The target is the universal stress protein of Falsigemmobacter intermedius.

Target sequence: MPQSDAGSVSEIAVSLVSDDPEKLQSRLLDQATVIAASLRLPLRLLNIWHLPEKHILRSTRVKARDEEIRARLHHQREVARAGVDRLRKDRPQLKAVIDLEGSPHRALAGYLADRTGVLTLISPPPQRIPGSARWLPDLHAGCRSPLLILP

Starting binder sequence: MIKFNKKELEQLFELMIPSLTKEELKELLKFLKAQKKLLKEYNPDSPLIKFVREQIEIQIKALEEELKRER

Backbone model:
Amino acid sequence: MPQSDAGSVSEIAVSLVSDDPEKLQSRLLDQATVIAASLRLPLRLLNIWHLPEKHILRSTRVKARDEEIRARLHHQREVARAGVDRLRKDRPQLKAVIDLEGSPHRALAGYLADRTGVLTLISPPPQRIPGSARWLPDLHAGCRSPLLILP
Amino acid sequence: MIKFNKKELEQLFELMIPSLTKEELKELLKFLKAQKKLLKEYNPDSPLIKFVREQIEIQIKALEEELKRER
């Protein structure tokens, strides 16, 4: 049976950033759901949430704050997961939800670095963060999977 | 039930463009051209690959038209 070794896509991923407005996350997820359903491909949700921990830990602050930092991180994980759980209801195309922590471009690049066969649907660089378009070259350099911006 | 509309995607992308600086437009265009090159390693007959290539070409065209404007 002839099979091409040329790249092929067998899975759709959609990258949601927990800090983005829920309306934008819902729109991106709905668009991704339509695309995956139209092509009969599984849809995987990449739930990206920020990690203020890296900034706090790099400041080398007083040790008495470690427990507070862990509690804040735990809360942020719970909030991000609850948001995704709300979005996931009644969307059977969602095969899996993967929680990724860190900045959006680095977390996504790390996830995709050794993966092929995935088309990842991403939002445009957030305008609230000046210069965020520069994240796109870093993201491209970190992965070999196709990326499509859905505005 | 959400209908997929290729024209709507193009319009939404074009609405985003005025808020970008010239440097941001160049970075985005560089990224899109890199994605176009990457897609050459994929099966051109795949309906998904055709769709993605079409969207990327539309986005490239919109950015190039904006960069031709005096900015």
């Amino acid at each position: 049976m002839p099979q091409s070794d040329a790249g092929s896509v067998s899975e759709i991923a959609v990258s949601l950033v927990s800090d983005d407005p829920e309306k934008l996350q819902s729109r991106l997820l709905d668009q991704a759901t339509v695309i995956a359903a139209s092509l009969r491909l599984p849809l995987r949700l990449l739930n990206i949430w920020h990690l203020p921990e890296k900034h706090i830990l790099r400041s080398t602050r007083v040790k008495a704050r470690d427990e507070e930092i862990r509690a804040r991180l735990h809360h942020q994980r719970e909030v991000a997961r609850a948001g995704v759980d709300r979005l996931r209801k009644d969307r059977p195309q969602l095969k899996a939800v993967i929680d990724l922590e860190g900045s959006p471009h680095r977390a996504l690049a790390g996830y995709l670095a050794d993966r092929t066969g995935v088309l990842t649907l991403i939002s445009p660089p957030p305008q609230r963060i000046p210069g965020s378009a520069r994240w796109l070259p870093d993201l491209h350099a970190g992965c070999r999977s196709p990326l499509l911006i859905l505005p | 039930m959400i209908k997929f509309n290729k024209k709507e995607l193009e319009q939404l992308f074009e609405l985003m463009i005025p808020s970008l600086t010239k440097e941001e437009l160049k970075e985005l265009l560089k990224f899109l051209k890199a994605q176009k090159k990457l897609l050459k390693e994929y099966n051109p007959d795949s309906p998904l690959i055709k769709f993605v290539r079409e969207q990327i070409e539309i986005q490239i065209k919109a950015l190039e038209e904006e960069l031709k404007r005096e900015r």

All structures and binding outcomes here are computed predictions, and none comes from an experiment.

Problem: In the binder's first helix, L9 rests against target L150 and L12 against target P151. What do L9Y and L12V do together?

Solution: They are predicted to destabilize the complex, so the starting design stays. Y9 touches target L150 and P151 and hydrogen-bonds to the I149 backbone, while V12 still meets P151. The contacts do not explain the decline.

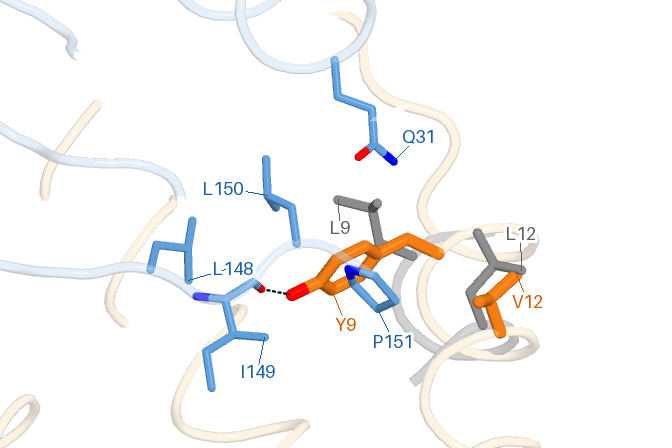
L9Y and L12V beside target I149, L150 and P151, with old side chains gray, new ones orange and target residues blue. Each close-up shows one of several predicted models, with close polar atoms joined by dashes; a bond that most other predictions lack is treated as absent in the text.

Problem: Binder F13 touches target P151, binder E41 forms a salt bridge with target R144, and binder L48, in the third helix, lies against target V9, I12, L39 and L119. How does a design with F13W, E41Y and L48N fare?

Solution: It is predicted to bind far more weakly and is dropped. The binder sits differently: W13 meets target L150, Y41 has no lasting partner, and N48 hydrogen-bonds to the backbone of target H140 and C143. A polar amide may suit the original hydrophobic patch poorly.

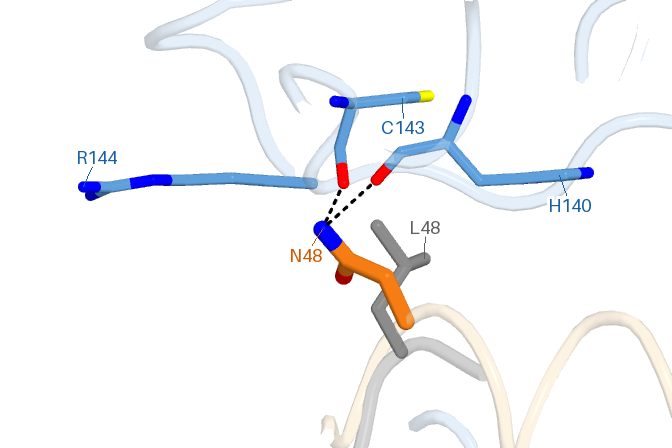
L48N near target H140, C143 and R144, with the old binder overlaid on the new pose.

Problem: Binder L9 touches target L150. Binder Q35, in the second helix, hydrogen-bonds to target H140 and the L147 backbone, and binder Q59, in the third, to the target I149 backbone. What follows from L9A, Q35M and Q59R?

Solution: They are expected to hurt badly and are not kept. The binder cannot be placed reliably. Methionine cannot replace the hydrogen bonds of Q35, which is one possible cause among the three changes.

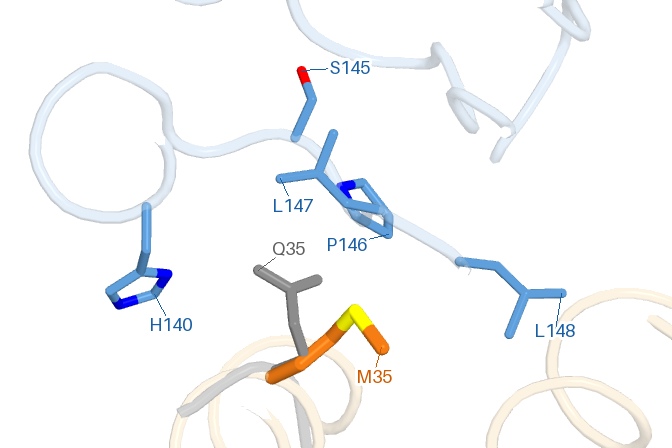
Q35M overlaid on the earlier pose, near target H140, P146 and L147.

Problem: In the binder's second helix, E24 hydrogen-bonds to the target G131 backbone and touches A133, while binder A34 lies against target H140. What is the effect of E24N and A34G?

Solution: The pair is predicted to be beneficial, and this becomes the best design so far. N24 hydrogen-bonds to target Q127 and still touches A133, and the backbone of G34 hydrogen-bonds to target H140. A short amide may fit the target loop better, and glycine may let the helix approach H140, but their shares cannot be separated.

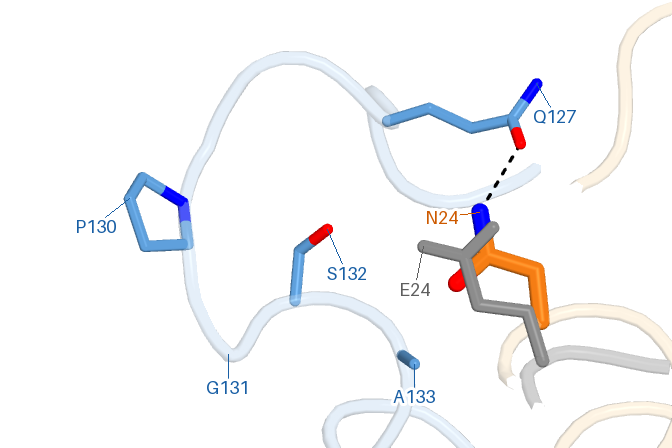
E24N beside target Q127, G131 and A133.

Problem: Building on E24N and A34G, the next design carries M16W and L38Q. Binder M16 touches target P124, and binder L38 lies along target R144 and S145. How does it compare?

Solution: It is predicted to bind more weakly and is set aside. W16 reaches target P124 and Q127, while Q38 touches target H140 and hydrogen-bonds to the S145 backbone. Nearby, binder L39 and E41 lose their contacts with target P146 and G7, so disturbing that end of the helix may outweigh the gains.

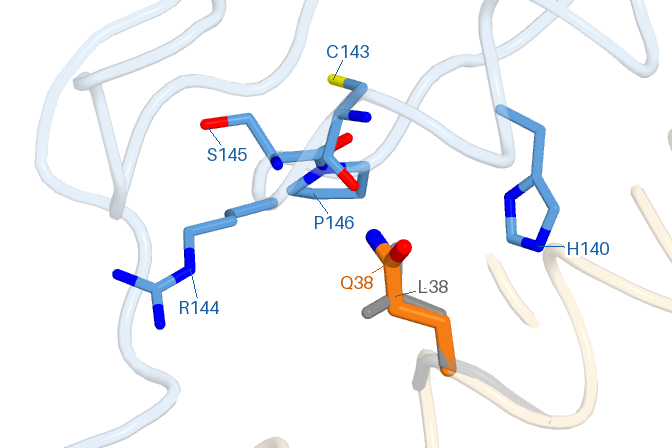
L38Q among target H140, R144 and S145.

Problem: Binder S19 hydrogen-bonds to target Q127, binder K30 touches target P137, and the backbone of binder G34 bonds to target H140. What do S19T, K30R and G34A do?

Solution: They are expected to hurt and are discarded. T19 only grazes target Q127 and R128, R30 has no stable partner, and A34 touches H140 without the hydrogen bond. Any of these losses could be responsible.

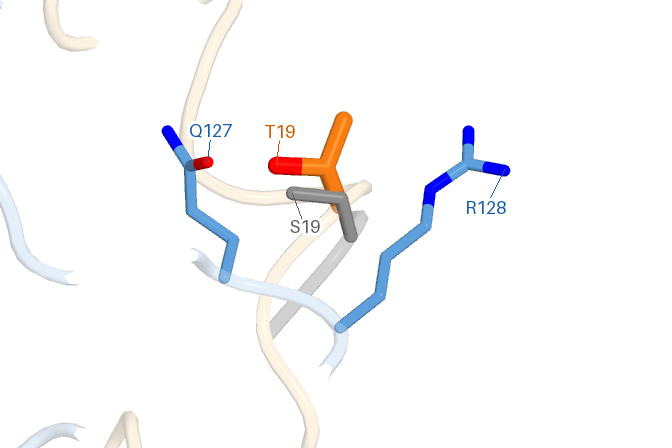
S19T beside target Q127 and R128.

Problem: Binder L9 lies against target L150 and P151. Binder Q35 hydrogen-bonds to target H140 and the backbone of S145 and L147. How does the complex respond to L9K and Q35W?

Solution: The pair is predicted to destabilize it greatly and is rejected. No dependable binding arrangement emerges. Lysine brings charge to a nonpolar contact, and tryptophan is probably too bulky and rigid to reproduce glutamine's bonds.

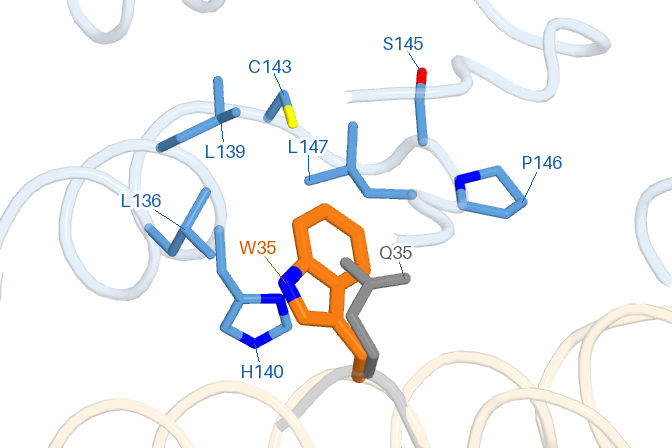
Q35W overlaid on the earlier pose, near target H140, S145 and L147.

Problem: Binder Y42, in the loop after the second helix, covers target G7, S8, V9 and P146 and hydrogen-bonds to the R144 backbone. Binder Q55 only brushes target L148. What happens with Y42R and Q55A?

Solution: The design is predicted to bind much more weakly and goes no further. Its position on the target is uncertain. Losing Y42 is the likelier cause, since its ring bridges two separate stretches of the target, whereas Q55 makes little contact.

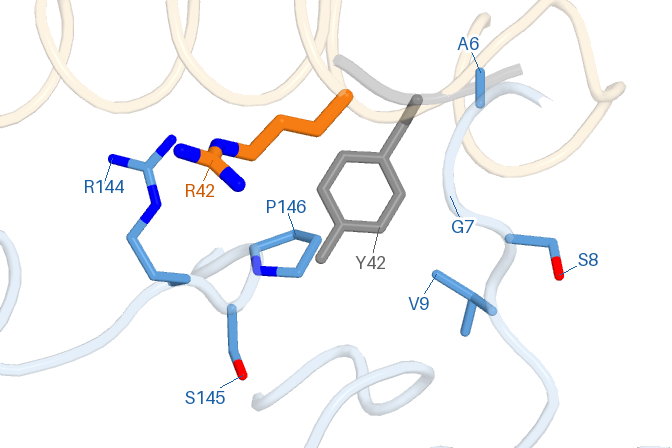
Y42R overlaid on the earlier pose, near target G7, V9, R144 and P146.

Problem: Binder L12 touches target R27 and P151, and binder L20, in the loop after the first helix, touches target Q127. What comes of L12Y and L20D?

Solution: They are predicted to be deleterious and are not carried forward. Y12 now meets target Q31, V34 and I35, and D20 keeps Q127 while hydrogen-bonding to the target R128 backbone. Binder L9 and F13 lose target L150 and P151, suggesting that the first helix slips from its seat.

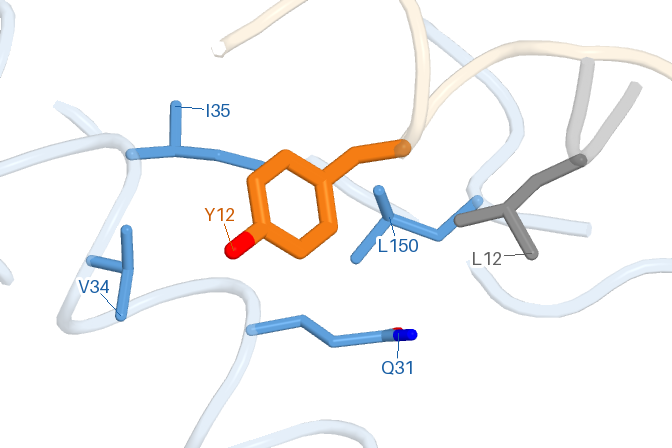
L12Y near target Q31, V34 and I35, with the old binder overlaid on the new pose.

Problem: Binder F31, in the middle of the second helix, nestles among target L136, P137, H140, L147 and I149. Binder I56 lightly touches target L147 and L148. How do F31Y and I56V fare?

Solution: They are expected to hurt greatly and are dropped. Y31 keeps the same neighbors and adds a hydrogen bond to the target L147 backbone, while V56 loses touch with the target. The contacts alone hardly explain so large a decline. Burying a hydroxyl may be costly, or valine may support the binder's fold less well.

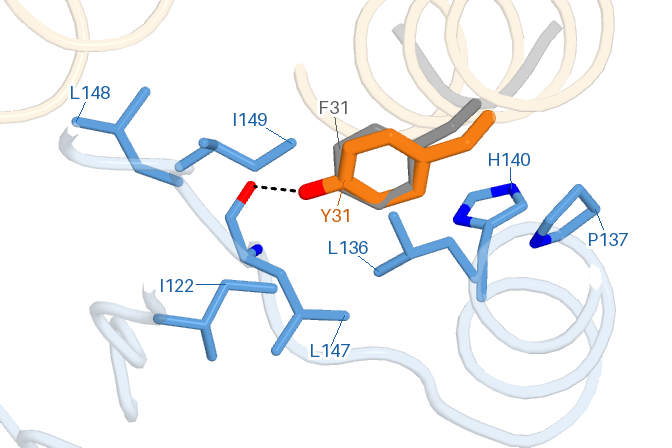
F31Y among target L136, P137, H140, L147 and I149.

Problem: Binder Q35 bonds to target H140 and the backbone of S145 and L147, and binder L48 touches target V9, L39 and L119. What is the result of Q35K and L48A?

Solution: The pair is predicted to be neutral, and the best design so far stands. K35 hydrogen-bonds to target H140 and the backbone of C143 and S145, so a long, flexible hydrogen-bond donor seems able to stand in for glutamine. A48 keeps only target V9, but binder I49 and F51 pick up target V9 and L39, perhaps compensating.

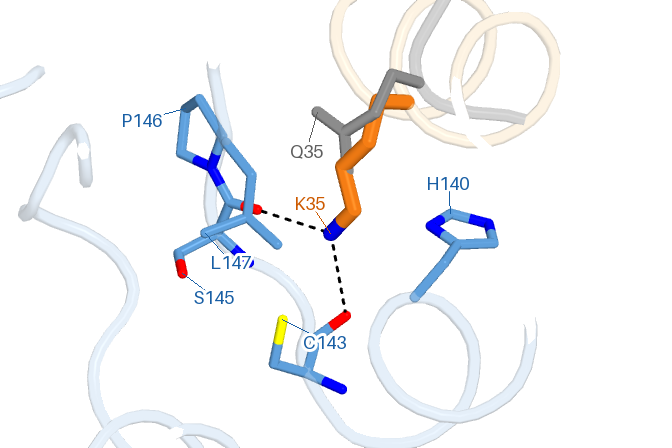
Q35K beside target H140, C143, S145 and L147.

Problem: Binder L20 touches target Q127. Binder E41 has a salt bridge with target R144 and a backbone hydrogen bond with target G7. What do L20T and E41D change?

Solution: Predicted binding is about the same, and neither mutation is adopted. T20 still touches Q127. The shorter D41 keeps the backbone bond but loses the salt bridge, which therefore looks dispensable, although new contacts from binder T21 and E23 to target P130 and G131 may mask a cost.

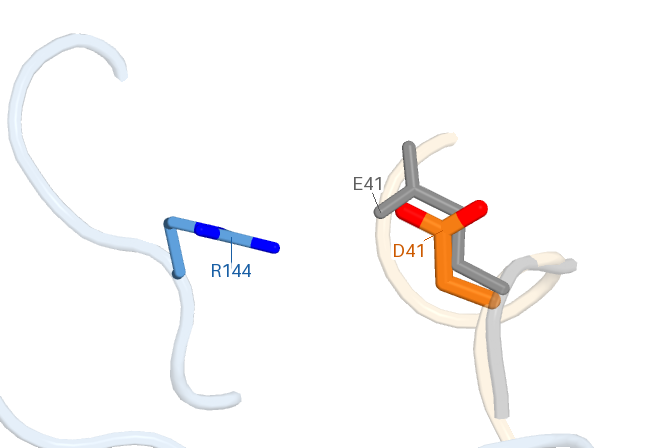
E41D beside target R144.

Problem: Binder M16 lies against target P124, and binder L20 against target Q127. How does a design with M16V and L20E compare?

Solution: It is predicted to bind far more weakly and is discarded. V16 loses P124 and merely skims Q127, which E20 still touches. Binder L9 and F13 again lose target L150 and P151. Valine may be too short here, but L20D also accompanied those losses, so an acid at position 20 is suspect too.

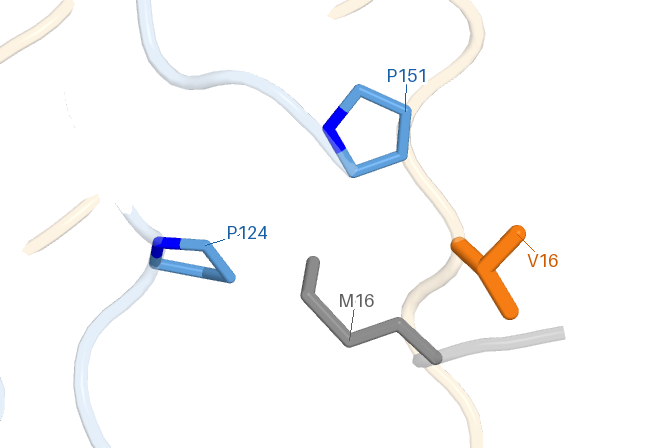
M16V near target P124 and P151.

Problem: Binder L12 touches target R27 and P151, binder L20 touches target Q127, and binder I49 brushes target V9. What do L12Y, L20I and I49V do?

Solution: They are expected to make little difference and are not kept. Y12 touches P151, I20 retains Q127, and V49 has no persistent target contact. Since tyrosine is tolerated here, the earlier decline with L12Y and L20D may owe more to the aspartate.

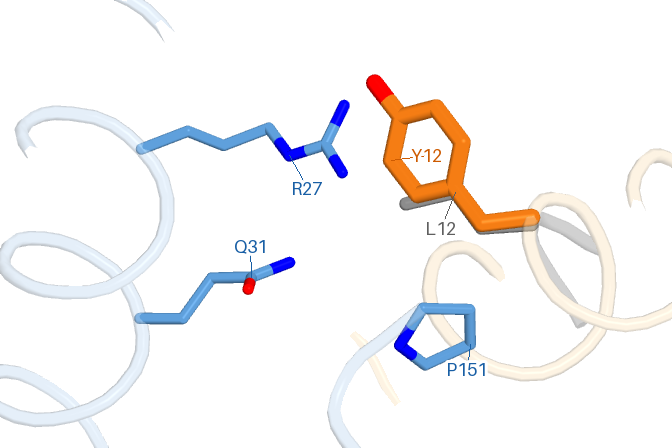
L12Y near target R27, Q31 and P151.

Problem: Binder E27, in the second helix, lies against target A133 and R134. Binder Y42 spans target G7, S8, V9 and P146. What follows from E27Y and Y42N?

Solution: They are predicted to destabilize the complex severely and are rejected. The binder shifts, neither new residue holds a contact, and binder E41 and N43 lose their backbone bonds to target G7. Together with the Y42R design, this suggests that the tyrosine at 42 anchors its loop.

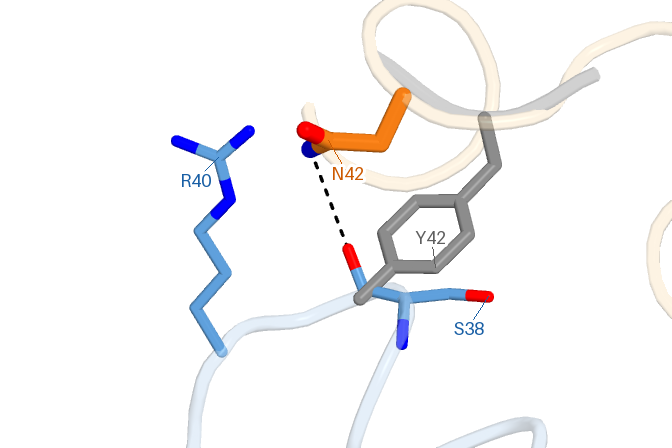
Y42N near target S38 and R40, with the old binder overlaid on the new pose.

Problem: Binder F13 touches target P151, binder L48 touches target V9, L39 and L119, and binder Q59 bonds to the target I149 backbone. What is the effect of F13M, L48F and Q59P?

Solution: They are predicted to be strongly deleterious and are dropped. No trustworthy placement of the binder results. Proline removes the side-chain hydrogen bond and may disrupt the third helix, while phenylalanine may crowd a site that accepts leucine or alanine.

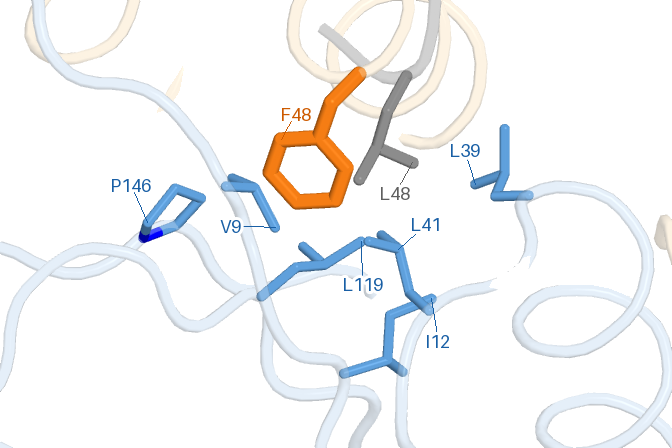
L48F overlaid on the earlier pose, near target V9, L39 and L119.

Problem: Binder L12 touches target R27 and P151, binder M16 touches target P124, and binder E27 touches target A133 and R134. How do L12E, M16Y and E27F fare?

Solution: They are predicted to stabilize the complex and join E24N and A34G in the best design so far. E12 adds a salt bridge with target R27. Y16 lies against target P124, P125 and Q127, hydrogen-bonding to the P125 backbone and, through its own backbone, to Q127. F27 extends its reach to target P137. Charge pairing and aromatic rings against prolines plausibly help, though no mutation is tested alone.

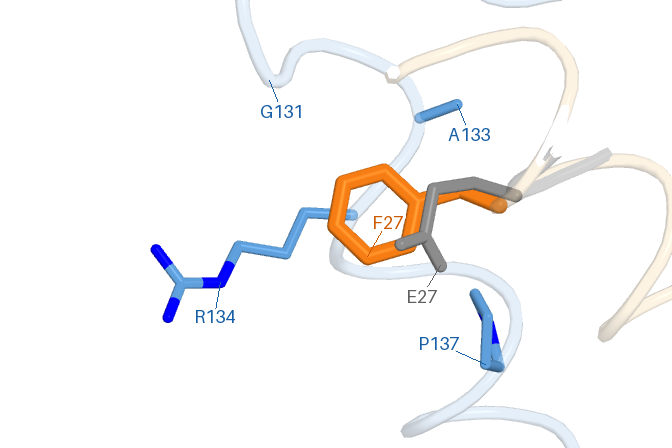
E27F beside target A133, R134 and P137.

Problem: In this updated binder, K30 touches target P137, and L48 touches target V9, L39 and L119. What do K30E and L48A do?

Solution: They are predicted to be neutral and are left out. E30 still touches P137, so that contact seems indifferent to the sign of the charge. A48 again keeps only target V9, with binder I49 joining it there, which suggests that leucine's bulk is not essential.

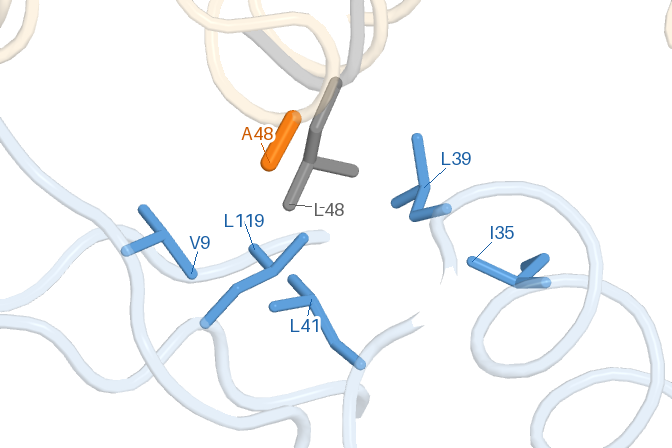
L48A near target V9, L39 and L119.

Problem: Binder L20 touches target Q127, and binder E23, early in the second helix, hydrogen-bonds to the target G131 backbone. What comes of L20Y and E23T?

Solution: The pair is expected to hurt and is not kept. Y20 touches target P125 and Q127 and bonds to the P125 backbone, but T23 loses its partner. Binder F4 also leaves target Q31, V34 and I35, so the losses may outweigh the local gain.

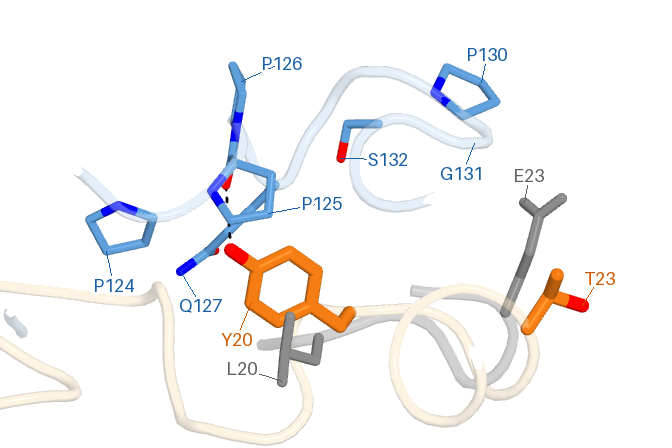
L20Y and E23T beside target P125, Q127 and G131.

The best design overall carries L12E, M16Y, E24N, E27F and A34G. It is predicted to bind far more tightly than the starting design, with a confidently modelled interface.

Final binder sequence: MIKFNKKELEQEFELYIPSLTKENLKFLLKFLKGQKKLLKEYNPDSPLIKFVREQIEIQIKALEEELKRER

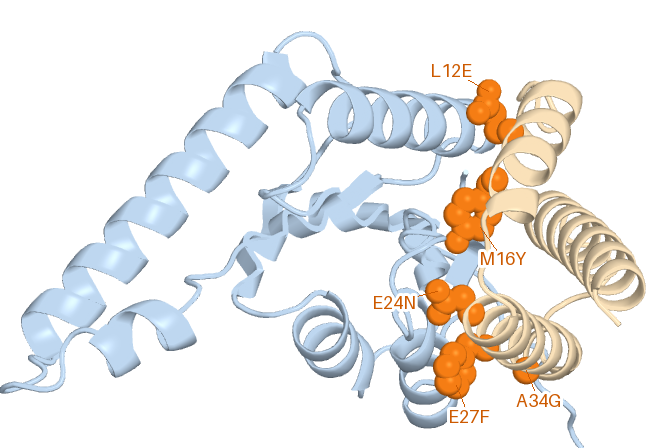
The final complex, with the target pale blue, the binder pale orange and side chains that differ from the start as orange spheres.

The predictions favor an interface centered on the binder's second helix and the loop after it. Binder position 31 suits phenylalanine, set among target L136, P137, H140, L147 and I149. Position 35 needs a flexible hydrogen-bond donor, glutamine or possibly lysine, for target H140 and the nearby backbone. Position 42 suits tyrosine, bridging target G7 to V9 and P146. Nonpolar L9 and F13 on the binder cover target L150 and P151, and binder Q59 bonds to the target I149 backbone.

The predicted gains come in two sets. One is a short amide at binder position 24, for the target loop around Q127, with glycine at 34, against target H140. The other is an acid at 12, for target R27, with tyrosine at 16 and phenylalanine at 27, against target prolines.

Binder positions 30, 41 and 48 tolerate glutamate, aspartate and alanine respectively. The predictions argue against acids at 20, tyrosine at 31, methionine or tryptophan at 35, replacing Y42, asparagine or phenylalanine at 48, and proline at 59, although each appears only alongside other mutations. An added hydrogen bond is not enough in itself, as several designs gain one and are still predicted to bind more weakly.